The starting design is a 93-residue minibinder directed at a bacterial NIPSNAP domain-containing protein. All structures and binding effects described here come from computation, and none has been measured.

Target sequence: MDWGLHERKEGAMIVELRTYRLKAGCCEAFLEAFRAKSMPAHAEIGMKIAGPWVSLEEPDTFFFMRGFPDMESREPMKAKFYEGELWKRELEAQLMPMIVSYEVVLVEMREDGVKWT

Starting design: SSSGASAEEEEAAKELIREIMAEILEEQAAKGSEGSFVPDEEKYLTPERMAKFGALSEEQIYEVFAEVAKEYPVGDRYKLYALMNVVLIKLAQ

Predicted starting complex, target first:
Amino acid sequence: MDWGLHERKEGAMIVELRTYRLKAGCCEAFLEAFRAKSMPAHAEIGMKIAGPWVSLEEPDTFFFMRGFPDMESREPMKAKFYEGELWKRELEAQLMPMIVSYEVVLVEMREDGVKWT
Amino acid sequence: SSSGASAEEEEAAKELIREIMAEILEEQAAKGSEGSFVPDEEKYLTPERMAKFGALSEEQIYEVFAEVAKEYPVGDRYKLYALMNVVLIKLAQ
């Protein structure tokens, strides 16, 4: 494992594998807002999204991927979304009260290895 | 409603939230896990701490967490809201 010495290959991207566990009964409402508002706002900034996928085994749990062209762009692109008017005026208050826990795993993937939306 | 906690109880709850957040953030920095948060209820939400939250109404709990959340960058606000929801779940039991 030469992780610290490995250069990024062309066509590679940085991907967050995200799991959200929500308050009981909140998944449908969360995903409605996620699809209608969060996903288009991510696309406008240039962040890629795959999913969402609802867990078959755990209630009120869903997964998605959020992709970035490289590590250097990740924090600025996220900041653009979270400091934006949609998040500040609407999504923070609407979505965050539903979240019980979340996990993020950061990986490198080939861009063509995922069907992005 | 007359069921709400006093201003002193609200301020004590805010200080408690800040104390818990400091513990969470210190542990996550040590482990390199700042991007995720799965609340460890047994560690962070002792019976003594839960009793302090239990003095507040549900509305007051939303209010004190929301007020404290403004003191943190967005990434850490996710952790406060997750913690808040676990507190509310435990109080409902």

The binder's loop from Ser36 to Pro39 runs along the target strand from Ser101 to Val104, with Phe37 hydrogen bonding to target Tyr102, backbone to backbone. The binder's fourth helix lies across a largely hydrophobic patch that includes target Tyr82, Trp87, Met96 and Ile99. Nearby, binder Arg77 forms a salt bridge with target Glu92, and binder Tyr62 and Asn85 meet target Lys23.

Each candidate is compared with its parent, the best design so far. Mutated residues always belong to the binder.

## Candidate 1

What happens when Ser33, in the loop, is changed to Asn?

Predicted binding improves, and this candidate becomes the parent. Neither small polar residue keeps a steady hold on the target, so the contacts do not explain the gain.

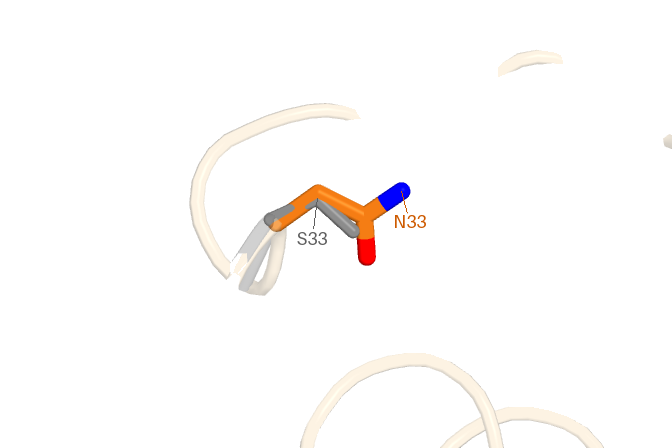
Ser33 to Asn has no target residue close enough to draw; the close-ups show old side chains in gray, new ones in orange and target residues in blue. In every panel, a dashed line is a polar contact in that particular model; the text counts only contacts that most of the models share.

## Candidate 2

How does the fourth helix respond to Val74 to Tyr with Tyr78 to Phe?

The modelled interaction gets much stronger, and both mutations are kept. Val74 rested on target Tyr82 and Trp87, whereas the longer Tyr74 lies against target Lys78, Ala79 and Tyr82 and hydrogen bonds to target Glu75. Phe78 gives up a hydrogen bond to target Tyr82 and contact with target Tyr20 but stays in the hydrophobic patch. Binder Asn85 also gains hydrogen bonds. The added reach at 74 plausibly helps, though this pair cannot divide the credit.

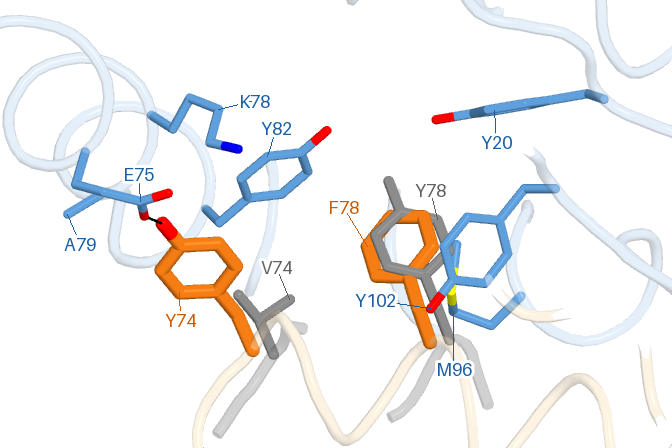
Val74 to Tyr and Tyr78 to Phe, with target residues including Glu75, Tyr82 and Met96.

## Candidate 3

What follows from Gly75 to Ala and Lys79 to Arg, both in the fourth helix?

Predicted affinity is lower, so the parent stays. Both positions only graze target Tyr102, before and after. Binder Phe78 loses contact with target Ile99, which may reflect a shift in how the helix sits.

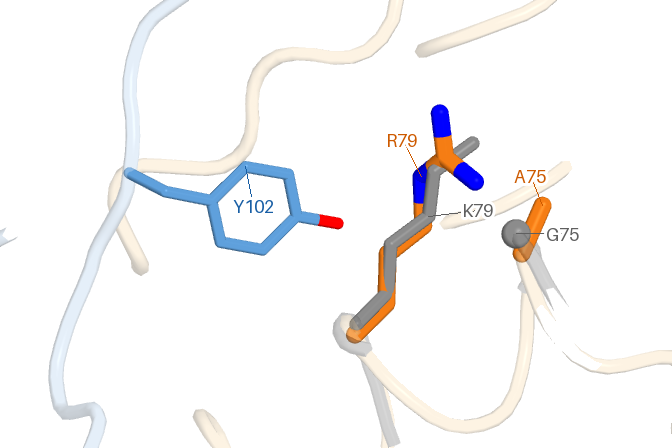
Gly75 to Ala and Lys79 to Arg beside target Tyr102.

## Candidate 4

And what does Lys79 to Arg do alone?

It is predicted to destabilize the complex greatly and is dropped. The charge and the glancing contact with target Tyr102 are preserved, leaving no evident cause. Ala75 may have softened the loss in the previous candidate.

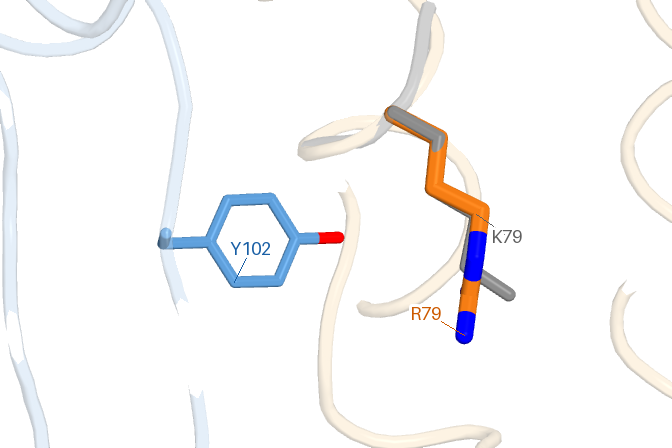
Lys79 to Arg next to target Tyr102.

## Candidate 5

What comes of pairing Phe37 to Leu in the loop with Ala82 to Arg in the fourth helix?

Predicted binding is sharply reduced, and neither is kept. The binder can no longer be placed reliably. Phe37 lay against target Tyr102, and Ala82 just brushed target Ile99 and Val100. Losing the ring or adding a long charged chain beside nonpolar residues could each be responsible.

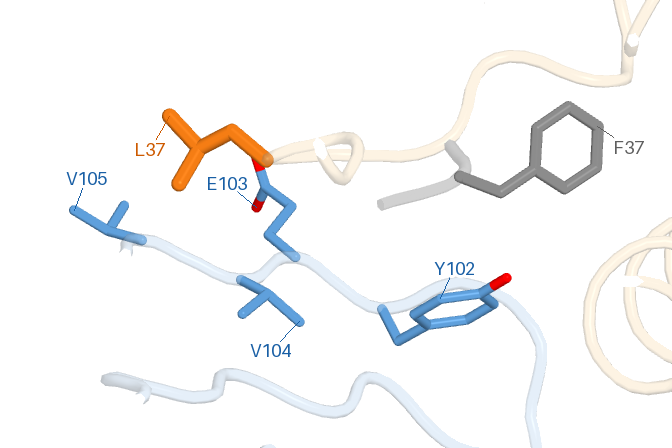
Phe37 to Leu near target Tyr102 to Val105, with the candidate laid onto the parent's pose.

## Candidate 6

How do Leu25 to Ile and Glu27 to Asp in the first helix fare with Phe78 to Trp in the fourth?

The modelled interaction gets stronger, and all three pass into the new parent. Positions 25 and 27 make no lasting target contact. Trp78 retains the contacts of Phe with target Tyr82, Trp87, Met96, Ile99 and Tyr102, and also reaches target Tyr20. Fuller packing by the larger ring is the likeliest explanation, although it is not tested alone.

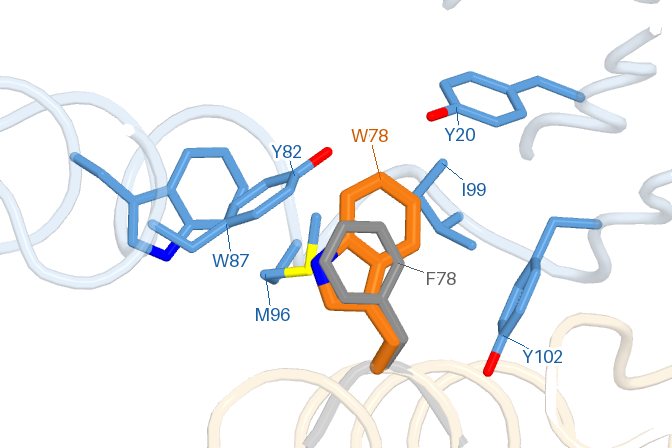
Phe78 to Trp among target Tyr20, Tyr82, Trp87, Met96, Ile99 and Tyr102.

## Candidate 7

What is the effect of Arg77 to His with its neighbor Trp78 to Ile?

Predicted affinity is far lower, and the parent stands. His77 offers target Glu92 a hydrogen bond in place of a salt bridge. Ile78 is still hydrophobic but falls short of target Tyr20, Tyr82 and Trp87, and binder Tyr62 loses its bond to target Lys23. Weaker charge pairing and poorer filling may both contribute.

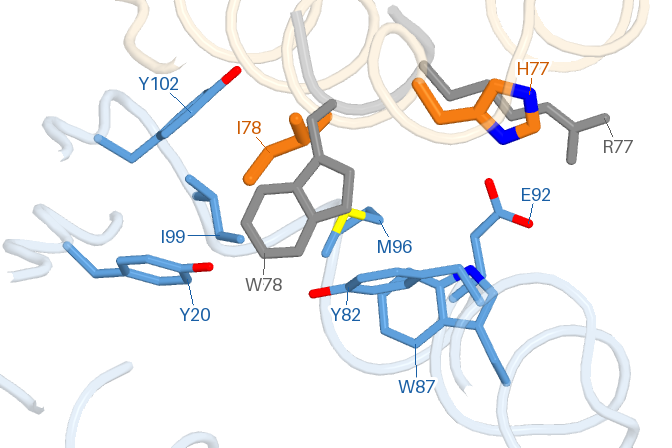
Arg77 to His and Trp78 to Ile, with target residues including Tyr82, Trp87 and Glu92.

## Candidate 8

Where does Arg77 to Tyr lead on its own?

The modelled interaction gets much weaker, so Arg stays. Tyr77 hydrogen bonds to target Trp87 and leans on target Glu92, but the salt bridge is gone, and binder Tyr74 and Tyr81 lose some packing. With His and Tyr alike, the missing positive charge is a plausible cost.

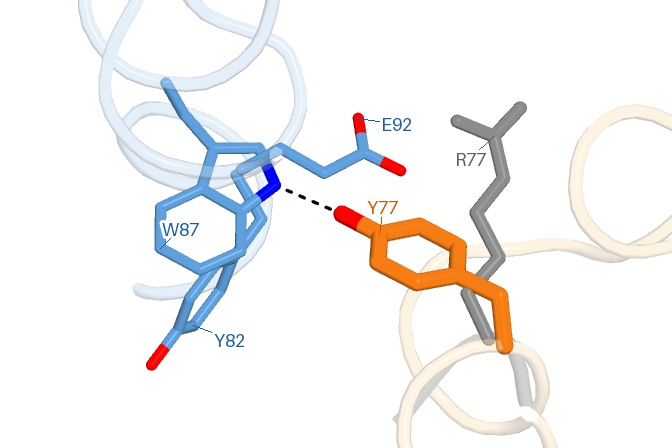
Arg77 to Tyr with target Tyr82, Trp87 and Glu92.

## Candidate 9

How do Ser36 to Phe in the loop and Ala82 to Lys in the fourth helix play out?

Together they are predicted to destabilize the complex severely and are discarded. No dependable binding position emerges. Ser36 touched target Glu103 and hydrogen bonded to the backbone of target Val104. A bulky ring may not fit there, but the long charged residue at 82 is also a suspect.

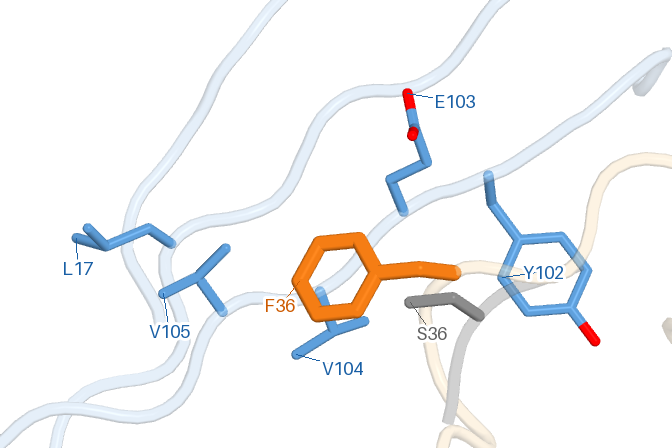
Ser36 to Phe near target Leu17 and Tyr102 to Val105, with the candidate overlaid on the parent's pose.

## Candidate 10

What does the loop mutation Phe37 to Trp bring?

Predicted binding is greatly reduced, and Phe is retained. Trp keeps both the backbone hydrogen bonding and the packing with target Tyr102, so the contacts leave the loss unexplained.

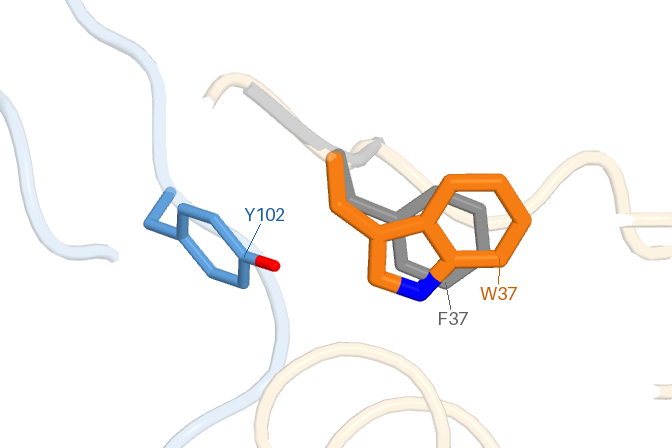
Phe37 to Trp against target Tyr102.

## Candidate 11

What if Tyr74 goes back to Val?

Predicted affinity is lower, so Tyr remains. Val74 touches target Tyr82 and Trp87 but loses target Ala79 and the hydrogen bond to target Glu75. Neighboring contacts rearrange, with binder Trp78 leaving target Tyr20. This single reversal supports a contribution from Tyr74, probably through its reach and its hydroxyl.

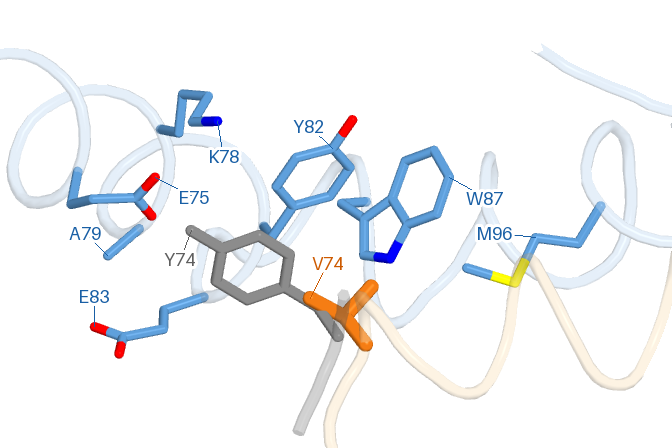
Tyr74 to Val, with target residues including Glu75, Ala79, Tyr82 and Trp87.

## Candidate 12

What results from Ser36 to Ala, Tyr74 to Phe and Ala82 to Gln, spanning the loop and fourth helix?

The modelled interaction becomes far weaker, and none is carried forward. The binder's placement is too uncertain to read contacts. The mutations remove hydroxyls near target Val104 and Glu75 and enlarge position 82, and their effects cannot be separated.

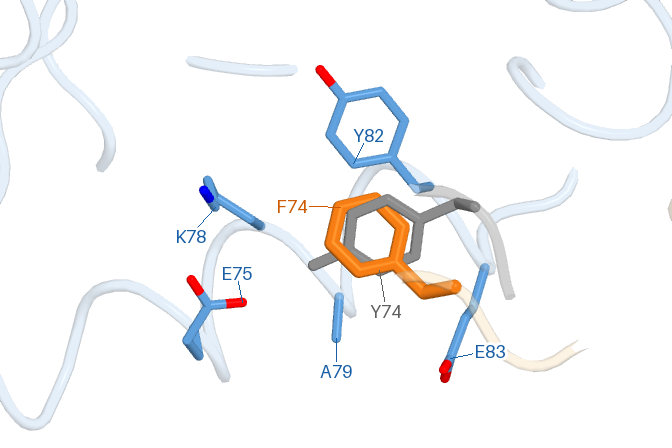
Tyr74 to Phe, with target residues including Glu75, Ala79 and Tyr82.

## Candidate 13

How does Gly35 to Ile in the loop combine with Tyr81 to Trp in the fourth helix?

Predicted binding is reduced, leaving the parent in place. Ile35 settles on target Val104, which Gly only skimmed. Trp81, like Tyr, lies on target Glu92 and Met96, and it adds a hydrogen bond to that glutamate. These gains may be outweighed by lost glycine flexibility or by binder Tyr62 losing its bond to target Lys23.

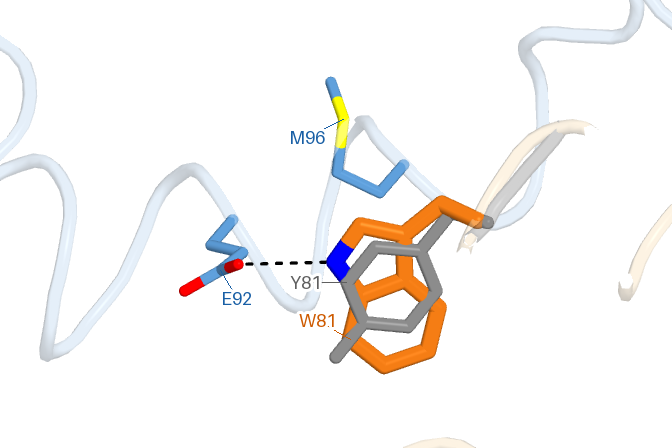
Tyr81 to Trp beside target Glu92 and Met96.

## Candidate 14

What about Tyr74 to Ile with Ile89 to Trp, farther along the same helix?

The pair is predicted to destabilize the complex heavily and is set aside. The binder finds no convincing position. Ile74 cannot supply the side-chain hydrogen bond to target Glu75, while Trp89 adds bulk where Ile only brushed target Lys23 and Val100. Either could matter.

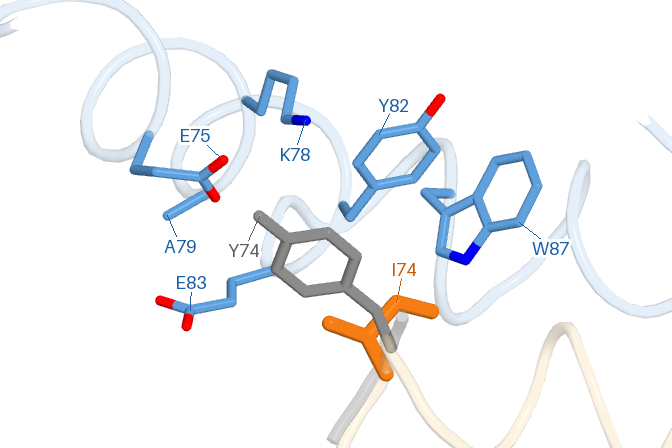
Tyr74 to Ile, with target residues including Glu75, Tyr82 and Trp87.

## Candidate 15

How does Trp78 to Thr fare?

Predicted affinity is much lower, so Trp stays. Thr78 still touches target Met96 and Tyr102 but loses target Tyr20, Tyr82, Trp87 and Ile99. Like Ile, it is probably too small for a site that accommodates Tyr, Phe and Trp.

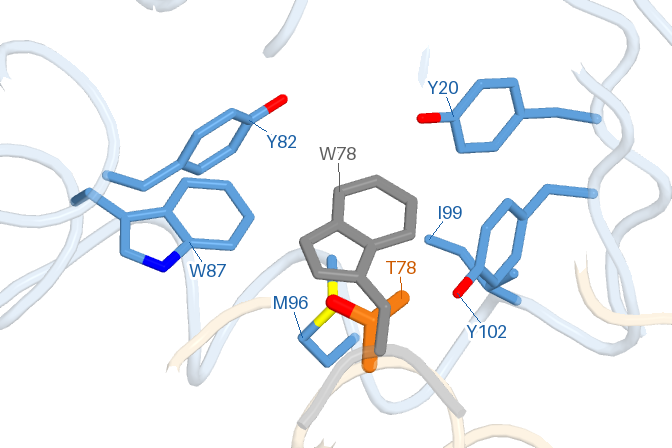
Trp78 to Thr among target Tyr20, Tyr82, Trp87, Met96, Ile99 and Tyr102.

## Candidate 16

What does Ala82 to Glu do by itself?

Predicted binding falls steeply, and Ala is kept. Once more the binder cannot be placed with confidence. Candidates carrying Arg, Lys or Gln here behave similarly, albeit with other mutations. That suggests the surface at target Ile99 and Val100 disfavors long polar side chains regardless of charge.

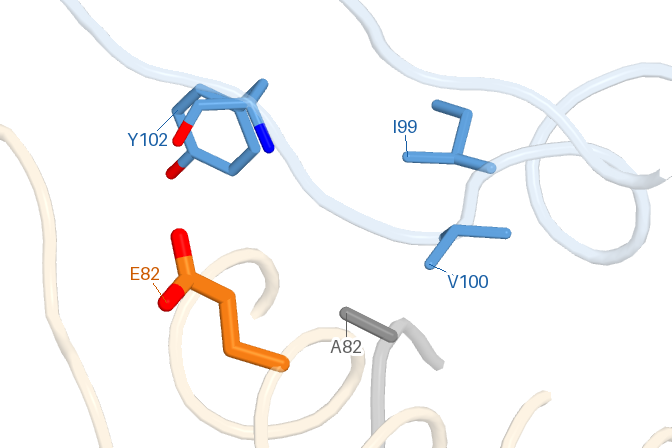
Ala82 to Glu near target Ile99, Val100 and Tyr102.

## Candidate 17

What happens with Val38 to Leu in the loop and Lys79 to Glu in the fourth helix?

The modelled interaction weakens greatly, and both are dropped. Leu38 keeps target Glu103 but loses target Ser101. Glu79 hydrogen bonds to target Tyr102, as the backbone of Lys79 does in the parent, and binder Glu34 gains a salt bridge with target Arg74. A poorer loop fit or the charge reversal may be responsible, though the contacts do not settle it.

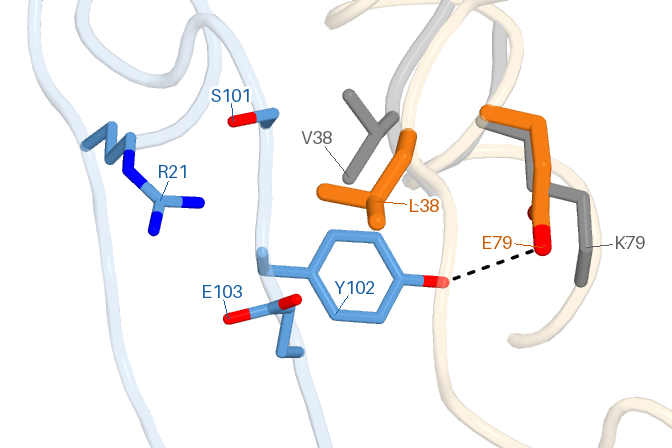
Val38 to Leu and Lys79 to Glu with target Arg21, Ser101, Tyr102 and Glu103.

## Candidate 18

What is the result of Leu88 to Lys and Ile89 to Val, late in the fourth helix?

Predicted binding is essentially unchanged, and the parent is retained. Lys88 puts a like charge near target Lys23, Val89 loses the faint contacts of Ile, and binder Tyr62 no longer bonds to target Lys23. This edge of the interface seems to tolerate these changes.

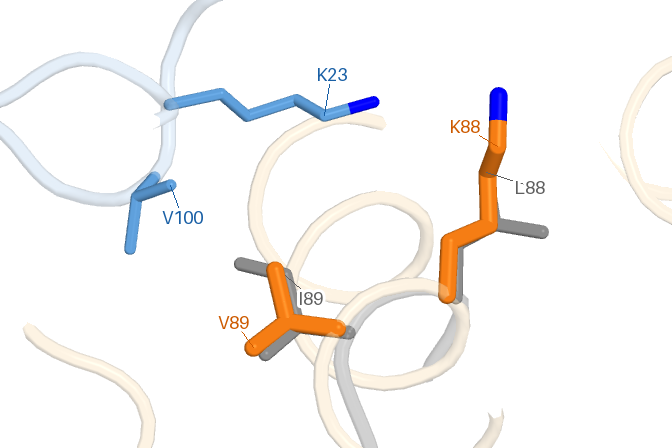
Leu88 to Lys and Ile89 to Val near target Lys23 and Val100.

## Candidate 19

How does Phe37 to Met in the loop work with Ile89 to Ala in the fourth helix?

Predicted affinity is far lower, and neither is adopted. No reliable arrangement of the complex appears. Ile89 has little target contact, so replacing the ring beside target Tyr102 with a flexible chain seems the likelier cause, although Ala89 could also disturb the binder's own packing.

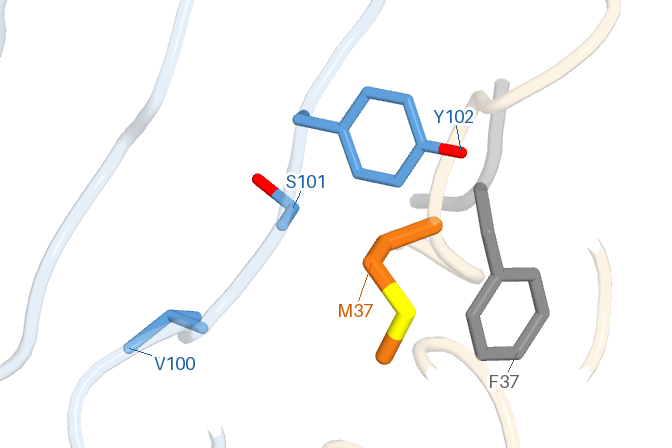
Phe37 to Met near target Val100, Ser101 and Tyr102.

## The best design and what the target favors

Candidate 6 is the best overall, with a confidently modelled interface and much higher predicted affinity than the start. It carries Leu25 to Ile, Glu27 to Asp, Ser33 to Asn, Val74 to Tyr and Tyr78 to Trp.

Final design: SSSGASAEEEEAAKELIREIMAEIIEDQAAKGNEGSFVPDEEKYLTPERMAKFGALSEEQIYEVFAEVAKEYPYGDRWKLYALMNVVLIKLAQ

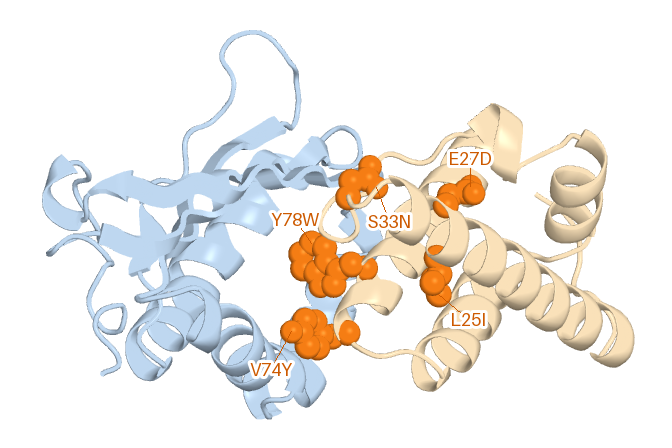
The whole final complex, with the target in pale blue, the binder in pale orange and side chains that differ from the start as orange spheres.

The predictions favor a large aromatic residue at binder position 78, with Trp in the best design, filling the site lined by target Tyr20, Tyr82, Trp87, Met96, Ile99 and Tyr102. Beside it, they favor Tyr74 reaching target Glu75 and a positive Arg77 paired with target Glu92. In the loop, they favor Phe37 against target Tyr102, flanked by compact Ser36 and Val38, although those flanking positions change only alongside other mutations. Binder Tyr62, Tyr81 and Asn85 complete the interface, with Asn85 hydrogen bonding to target Lys23 and the target backbone.

The predictions argue against small residues at 78, loss of the charge at 77, long polar side chains in place of Ala82, and even the modest swaps Phe37 to Trp and Lys79 to Arg.